# Shaping a minibinder against ImuA

The target is ImuA, a translesion DNA synthesis-associated protein from Thiorhodovibrio.

Target sequence: MDVVAAAGLAPVSAPGLSPGPVSPPVPRALLEELLAERGDLWRGKGETACAEPGLASGFAALDRALVGGGWPNAGLCEILTDSPGPGLALILPALARLGRQRPWILMAAPPLLPYAPALAARGLEPGRLLVVTCQPVLWVMEQALQAGSCAAVIGWIERGTMADLRRLQLASVQTRTPAFVFRPPAVATQPSPAGLRLQLGAMTPNQLELRLLKQRGRSATVKLRF

Starting minibinder: MLNFLNNLNKDKEDKLSKKDRKLLGKAVKLLFRYMDKLDKAKTKEEREKILKEFEKKFSKIAEKADKKNEWLKESFEDGAEDAREDFEELNK

All structures and binding effects described here are computed, not measured.

## The target helix and its neighboring strand

Binder K29 lies against target Q143, Q146 and A147 and hydrogen-bonds to Q146. How does K29R look for binding?

Promising: predicted binding improves. Arginine keeps those contacts and adds a hydrogen bond to target Q143, probably because its broad guanidinium group can reach both glutamines. K29R enters the working design, the base for the next round.

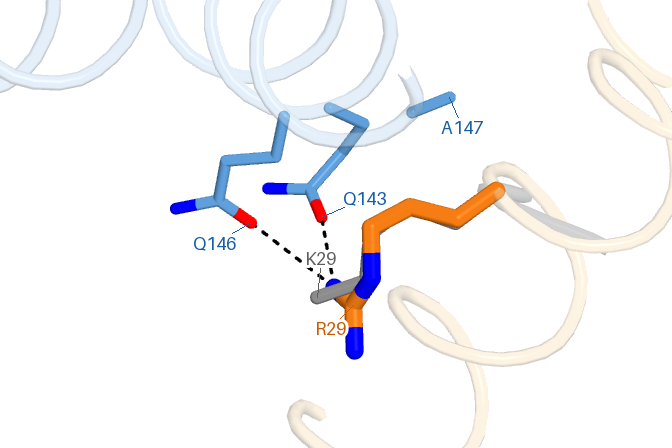
K29R beside target Q143, Q146 and A147, with the old side chain gray, the new one orange and target residues blue. These views use one predicted model apiece and draw its polar contacts as dashes; some don't hold up in repeat predictions, and the text doesn't count them.

Binder L24, on helix 2, rests against target W139. Does L24A weaken binding?

Yes, the predicted loss is large. Alanine still touches W139, but the binder shifts and its L8 leaves target P136. Leucine's bulk likely helps seat the binder against the tryptophan, and L24 stays.

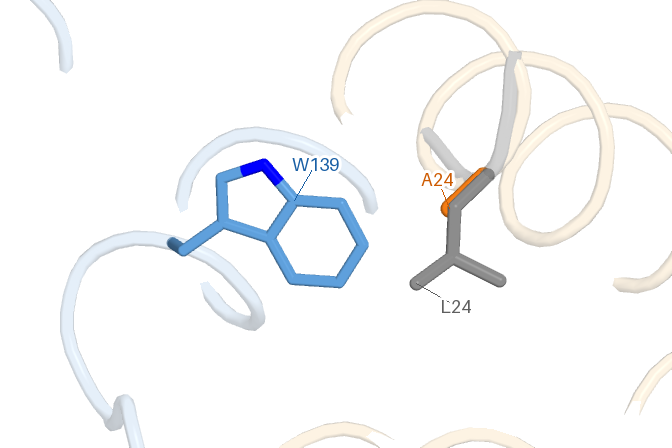
L24A beside target W139, with the old binder laid onto the new pose.

Binder L2, in the opening loop, grazes target L130, V131 and V132, while binder K40 hydrogen-bonds to the backbone of target Q101. What consequence does L2N/K40G have?

Predicted binding becomes much weaker, and both mutations are dropped. N2 only grazes V131, and G40 has no lasting contact. Asparagine may suit the hydrophobic strand poorly, and glycine may loosen helix 2, but their effects cannot be separated.

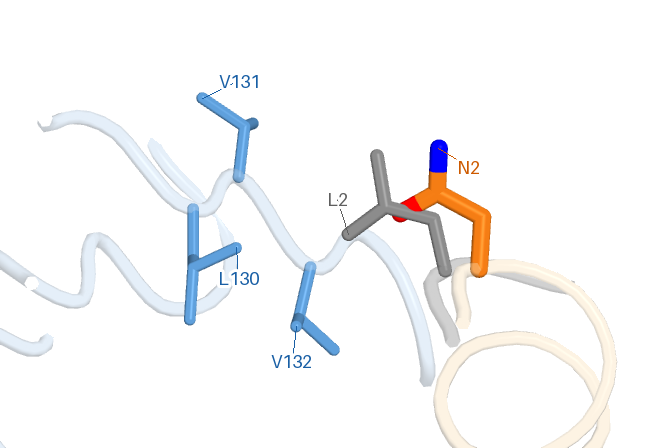
L2N beside target L130, V131 and V132.

## Around target P136 and W139

Binder loop residue N9 brushes target P136, and E13, on binder helix 1, lies against target W139. How does N9D/E13F look for binding?

Very promising: modelled binding improves greatly, and both mutations are kept. F13 covers P136 as well as W139, D9 brushes target Q135, and binder F32 gains contact with target A147. An aromatic ring against proline and tryptophan is a plausible explanation, though neither mutation is tested alone.

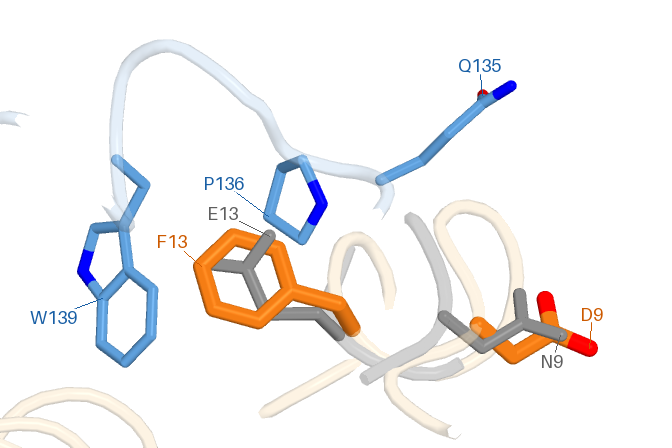
N9D/E13F beside target Q135, P136 and W139.

Binder K10, on helix 1, touches target Q135. Does K10Q weaken binding?

No, predicted binding looks unaffected. Glutamine reaches target P136 as well as Q135, but the extra contact seems to add little. The working design keeps K10.

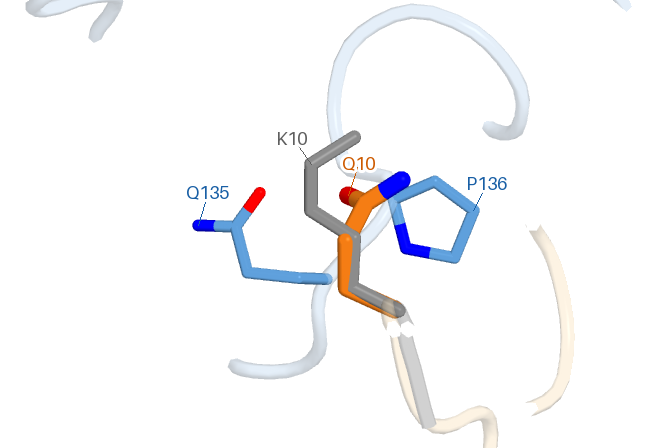
K10Q beside target Q135 and P136.

## Binder helix 2 and its flanks

Binder L24 meets target W139, and binder D36 meets target P103 and S149. What does L24V/D36I do to binding?

Binding is predicted to become much weaker, so the pair is discarded. Both new residues keep the old partners. Among other changes, binder D39 gains a salt bridge to target R128, and binder K40 loses its bond to target Q101. The contacts give no clear explanation, although valine, like alanine, may be too short at position 24.

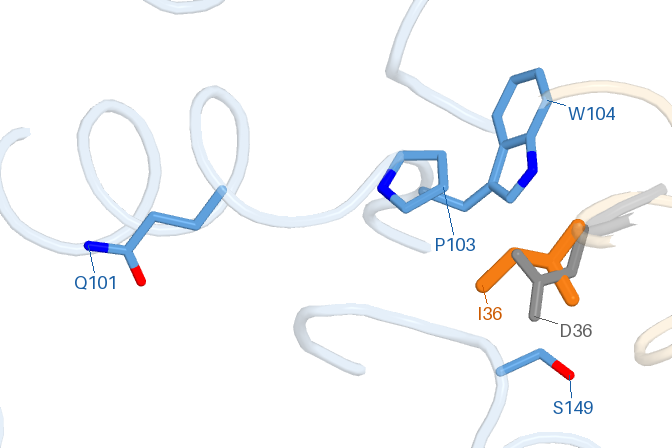
D36I beside target Q101, P103, W104 and S149.

Binder F32 sits in a hydrophobic patch of target L106, L130, A144, A147 and C150, with binder L24 still on target W139. How does L24F/F32K look?

Poor: computed binding deteriorates sharply, and neither mutation is kept. No reliable binding arrangement emerges, so the new contacts are unknown. Burying a charged lysine in that patch is probably costly, though phenylalanine could also crowd position 24.

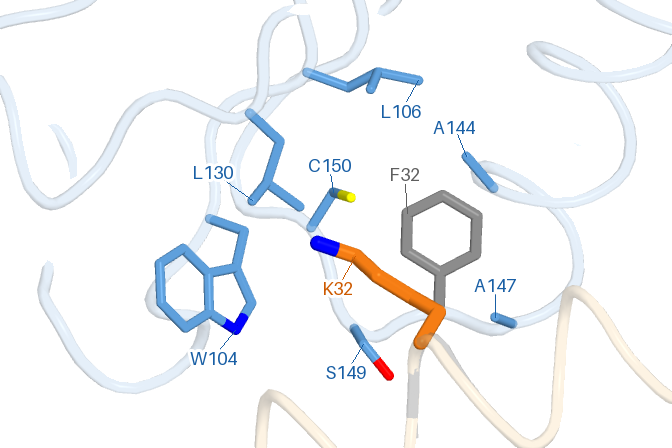
F32K laid onto the earlier design's pose, with target W104, L106, L130, A144, A147, S149 and C150.

Binder M35 lies on target W104 and L130, and binder D39 on target P103 and W104. Does M35E/D39K weaken binding?

No, modelled binding stays about level, and the working design is unchanged. E35 only skims W104, K39 keeps the aspartate's partners, and binder F32 loses target L130. This area appears tolerant, unless the mutations offset each other.

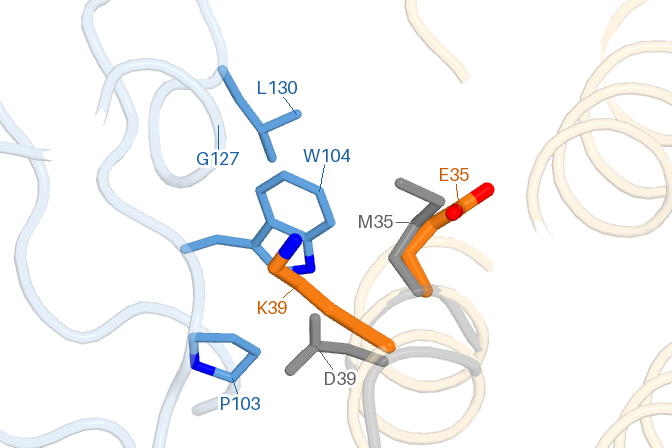
M35E/D39K beside target P103, W104, G127 and L130.

Binder loop residue L5 rests on target V132, while binder R29 hydrogen-bonds to target Q143 and Q146 and touches A147. What consequence does L5H/R29M have?

Expected binding becomes far weaker, and the pair is set aside. The binder cannot be placed with confidence. Methionine cannot supply arginine's hydrogen bonds, and histidine is a more polar partner for valine, so either mutation could be responsible.

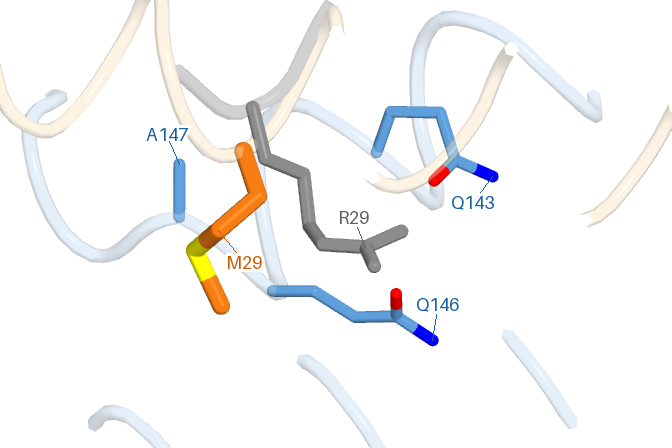
R29M laid onto the earlier design's pose, with target Q143, Q146 and A147.

## The patch around target A144 and A147

Binder F13 covers target P136 and W139, binder R21 grazes W139 from helix 2, and binder F32 fills the hydrophobic patch. How does F13M/R21K/F32N look for binding?

Poor: predicted binding falls steeply, with no dependable placement, and the mutations are dropped. Asparagine is probably too polar for the patch, though losing the ring at position 13 may also matter.

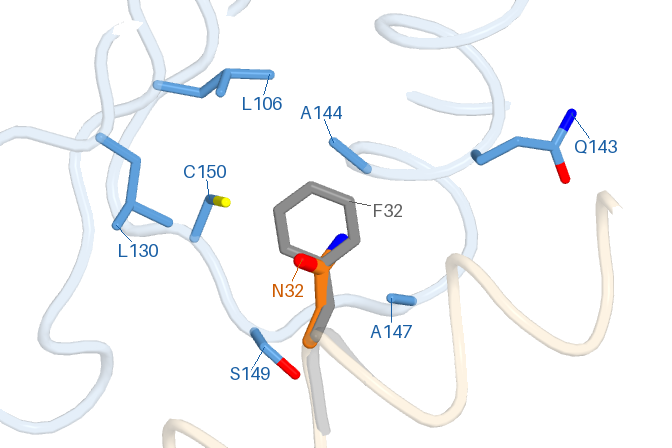
F32N laid onto the earlier design's pose, with target L106, L130, Q143, A144, A147, S149 and C150.

Binder loop residue L8 joins F13 against target P136 and W139, while binder F32 occupies the patch. Does L8D/F13L/F32N weaken binding?

Yes, severely in the prediction, so the working design stands. How this variant would sit is uncertain. It shares F32N with the previous round, which casts suspicion on that mutation, but a charge at position 8 and a smaller residue at 13 could also spoil hydrophobic contact.

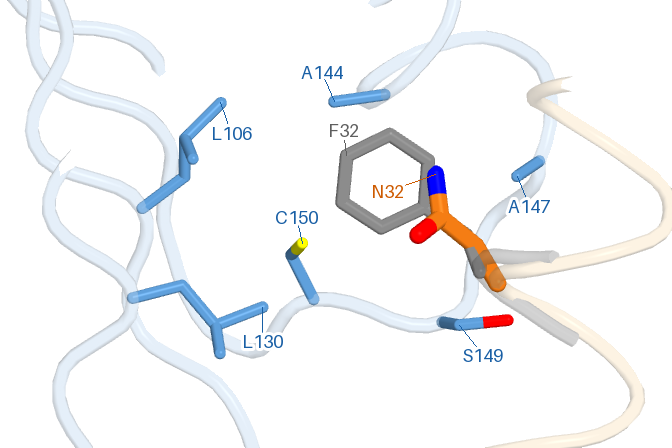
F32N laid onto the earlier design's pose, with target L106, L130, A144, A147, S149 and C150.

Binder K10 touches target Q135, binder F32 sits in the patch, and E81, on binder helix 4, has no persistent target contact. What follows from K10Q/F32L/E81K?

Predicted binding becomes stronger, and all three mutations join the working design. L32 keeps target A144 and A147, gives up the rest of the patch, and hydrogen-bonds through its backbone to target S149. The backbones of binder Q10 and L8 now bond to target Q135, and that of binder M35 to target W104. K81 still has no partner, and some contacts go, including binder K40's bond to target Q101.

A smaller but still hydrophobic residue at 32 may let the backbone settle differently. K10Q alone made little difference earlier, but no single mutation can be credited here.

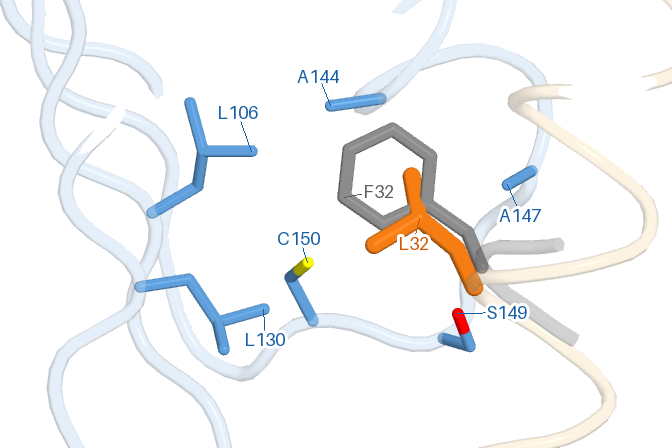
F32L beside target L106, L130, A144, A147, S149 and C150.

## The edges near target W104 and W139

Binder D36 now forms a salt bridge with target R102 and touches target S149. How does D36T look?

Unremarkable, with computed binding about unchanged, so D36 stays. Threonine gives up the salt bridge, touches target P103 and S149, and hydrogen-bonds to target W104, while binder M35 loses its own bond to W104. The gains and losses may cancel.

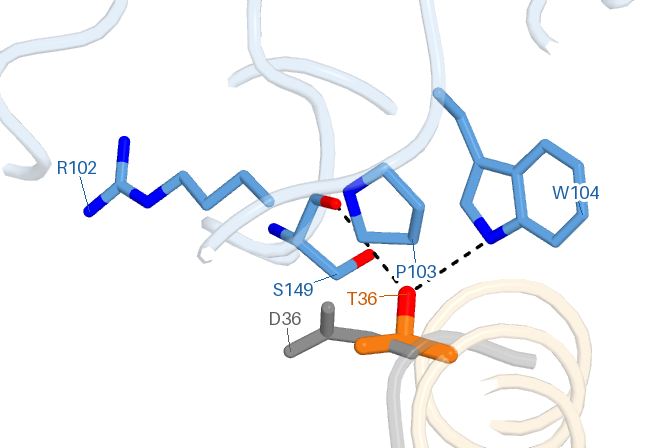
D36T beside target R102, P103, W104 and S149.

Binder D39, late in helix 2, leans on target P103. Does D39H weaken binding?

No, predicted binding looks much the same, and D39 is retained. Histidine touches target W104 instead, while binder M1 loses target W104 and L130 and binder L2 picks up L130. This looks like an exchange of comparable contacts.

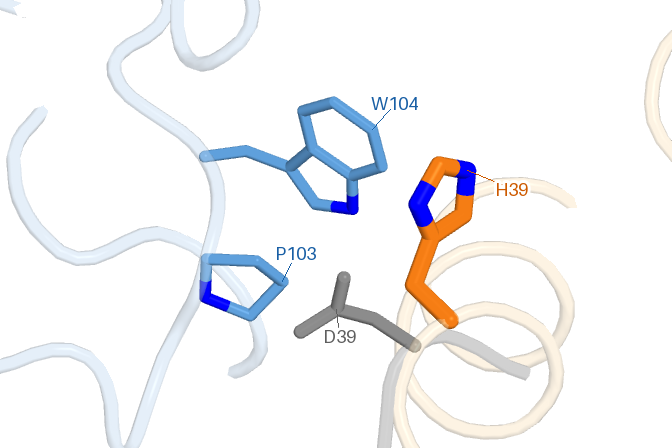
D39H beside target P103 and W104.

Binder R21 makes only glancing contact with target W139. What consequence does R21L have?

Essentially none is predicted, and the mutation is not kept. Leucine lies more fully against W139, while binder D9 loses target Q135. With binder F13, L24 and V28 already around the tryptophan, further coverage may offer little.

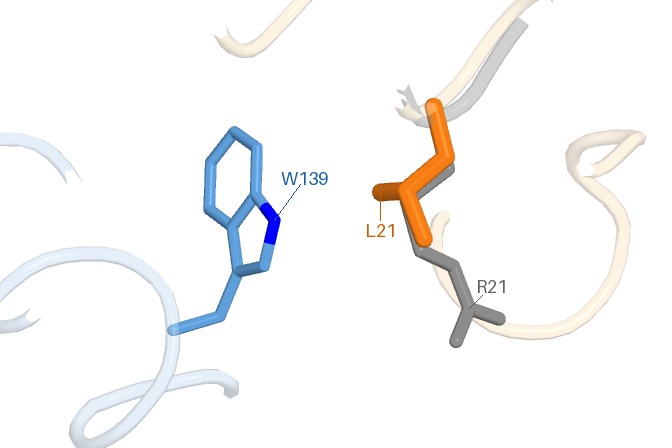
R21L beside target W139.

## The whole interface

The best design carries N9D/K10Q/E13F/K29R/F32L/E81K. Its interface is modelled with confidence, and it is predicted to bind far better than the starting design.

Final sequence: MLNFLNNLDQDKFDKLSKKDRKLLGKAVRLLLRYMDKLDKAKTKEEREKILKEFEKKFSKIAEKADKKNEWLKESFEDGAKDAREDFEELNK

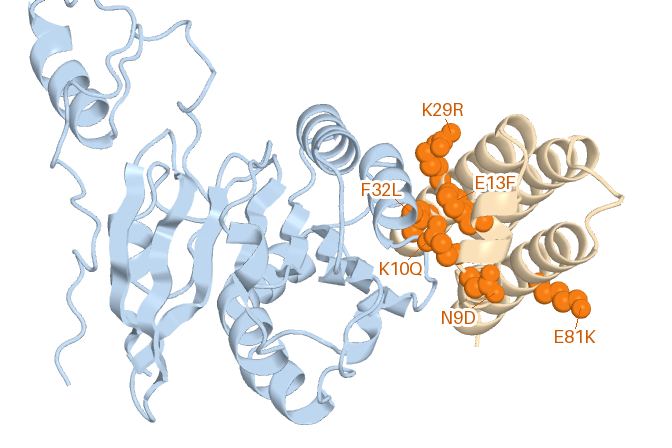
The final complex, with the target pale blue, the binder pale orange and side chains that differ from the start as orange spheres.

The predictions favor substantial hydrophobic side chains around target P136 and W139, with phenylalanine at binder position 13 and leucine at 24. They favor arginine at 29, bonding to target Q143 and Q146, and leucine or phenylalanine at 32, against target A144 and A147. Of these preferences, only those at 24 and 29 rest on single mutations. The best design also keeps leucines at 2, 5 and 8, along the target stretch from V132 to P136.

The predictions disfavor shrinking binder L24 and, on the evidence of combined mutations, placing polar or charged residues at 32 or in place of those loop leucines. Binder positions 10, 21, 35, 36 and 39 each accept at least one substitution with little predicted effect, so an added contact there need not mean a better design.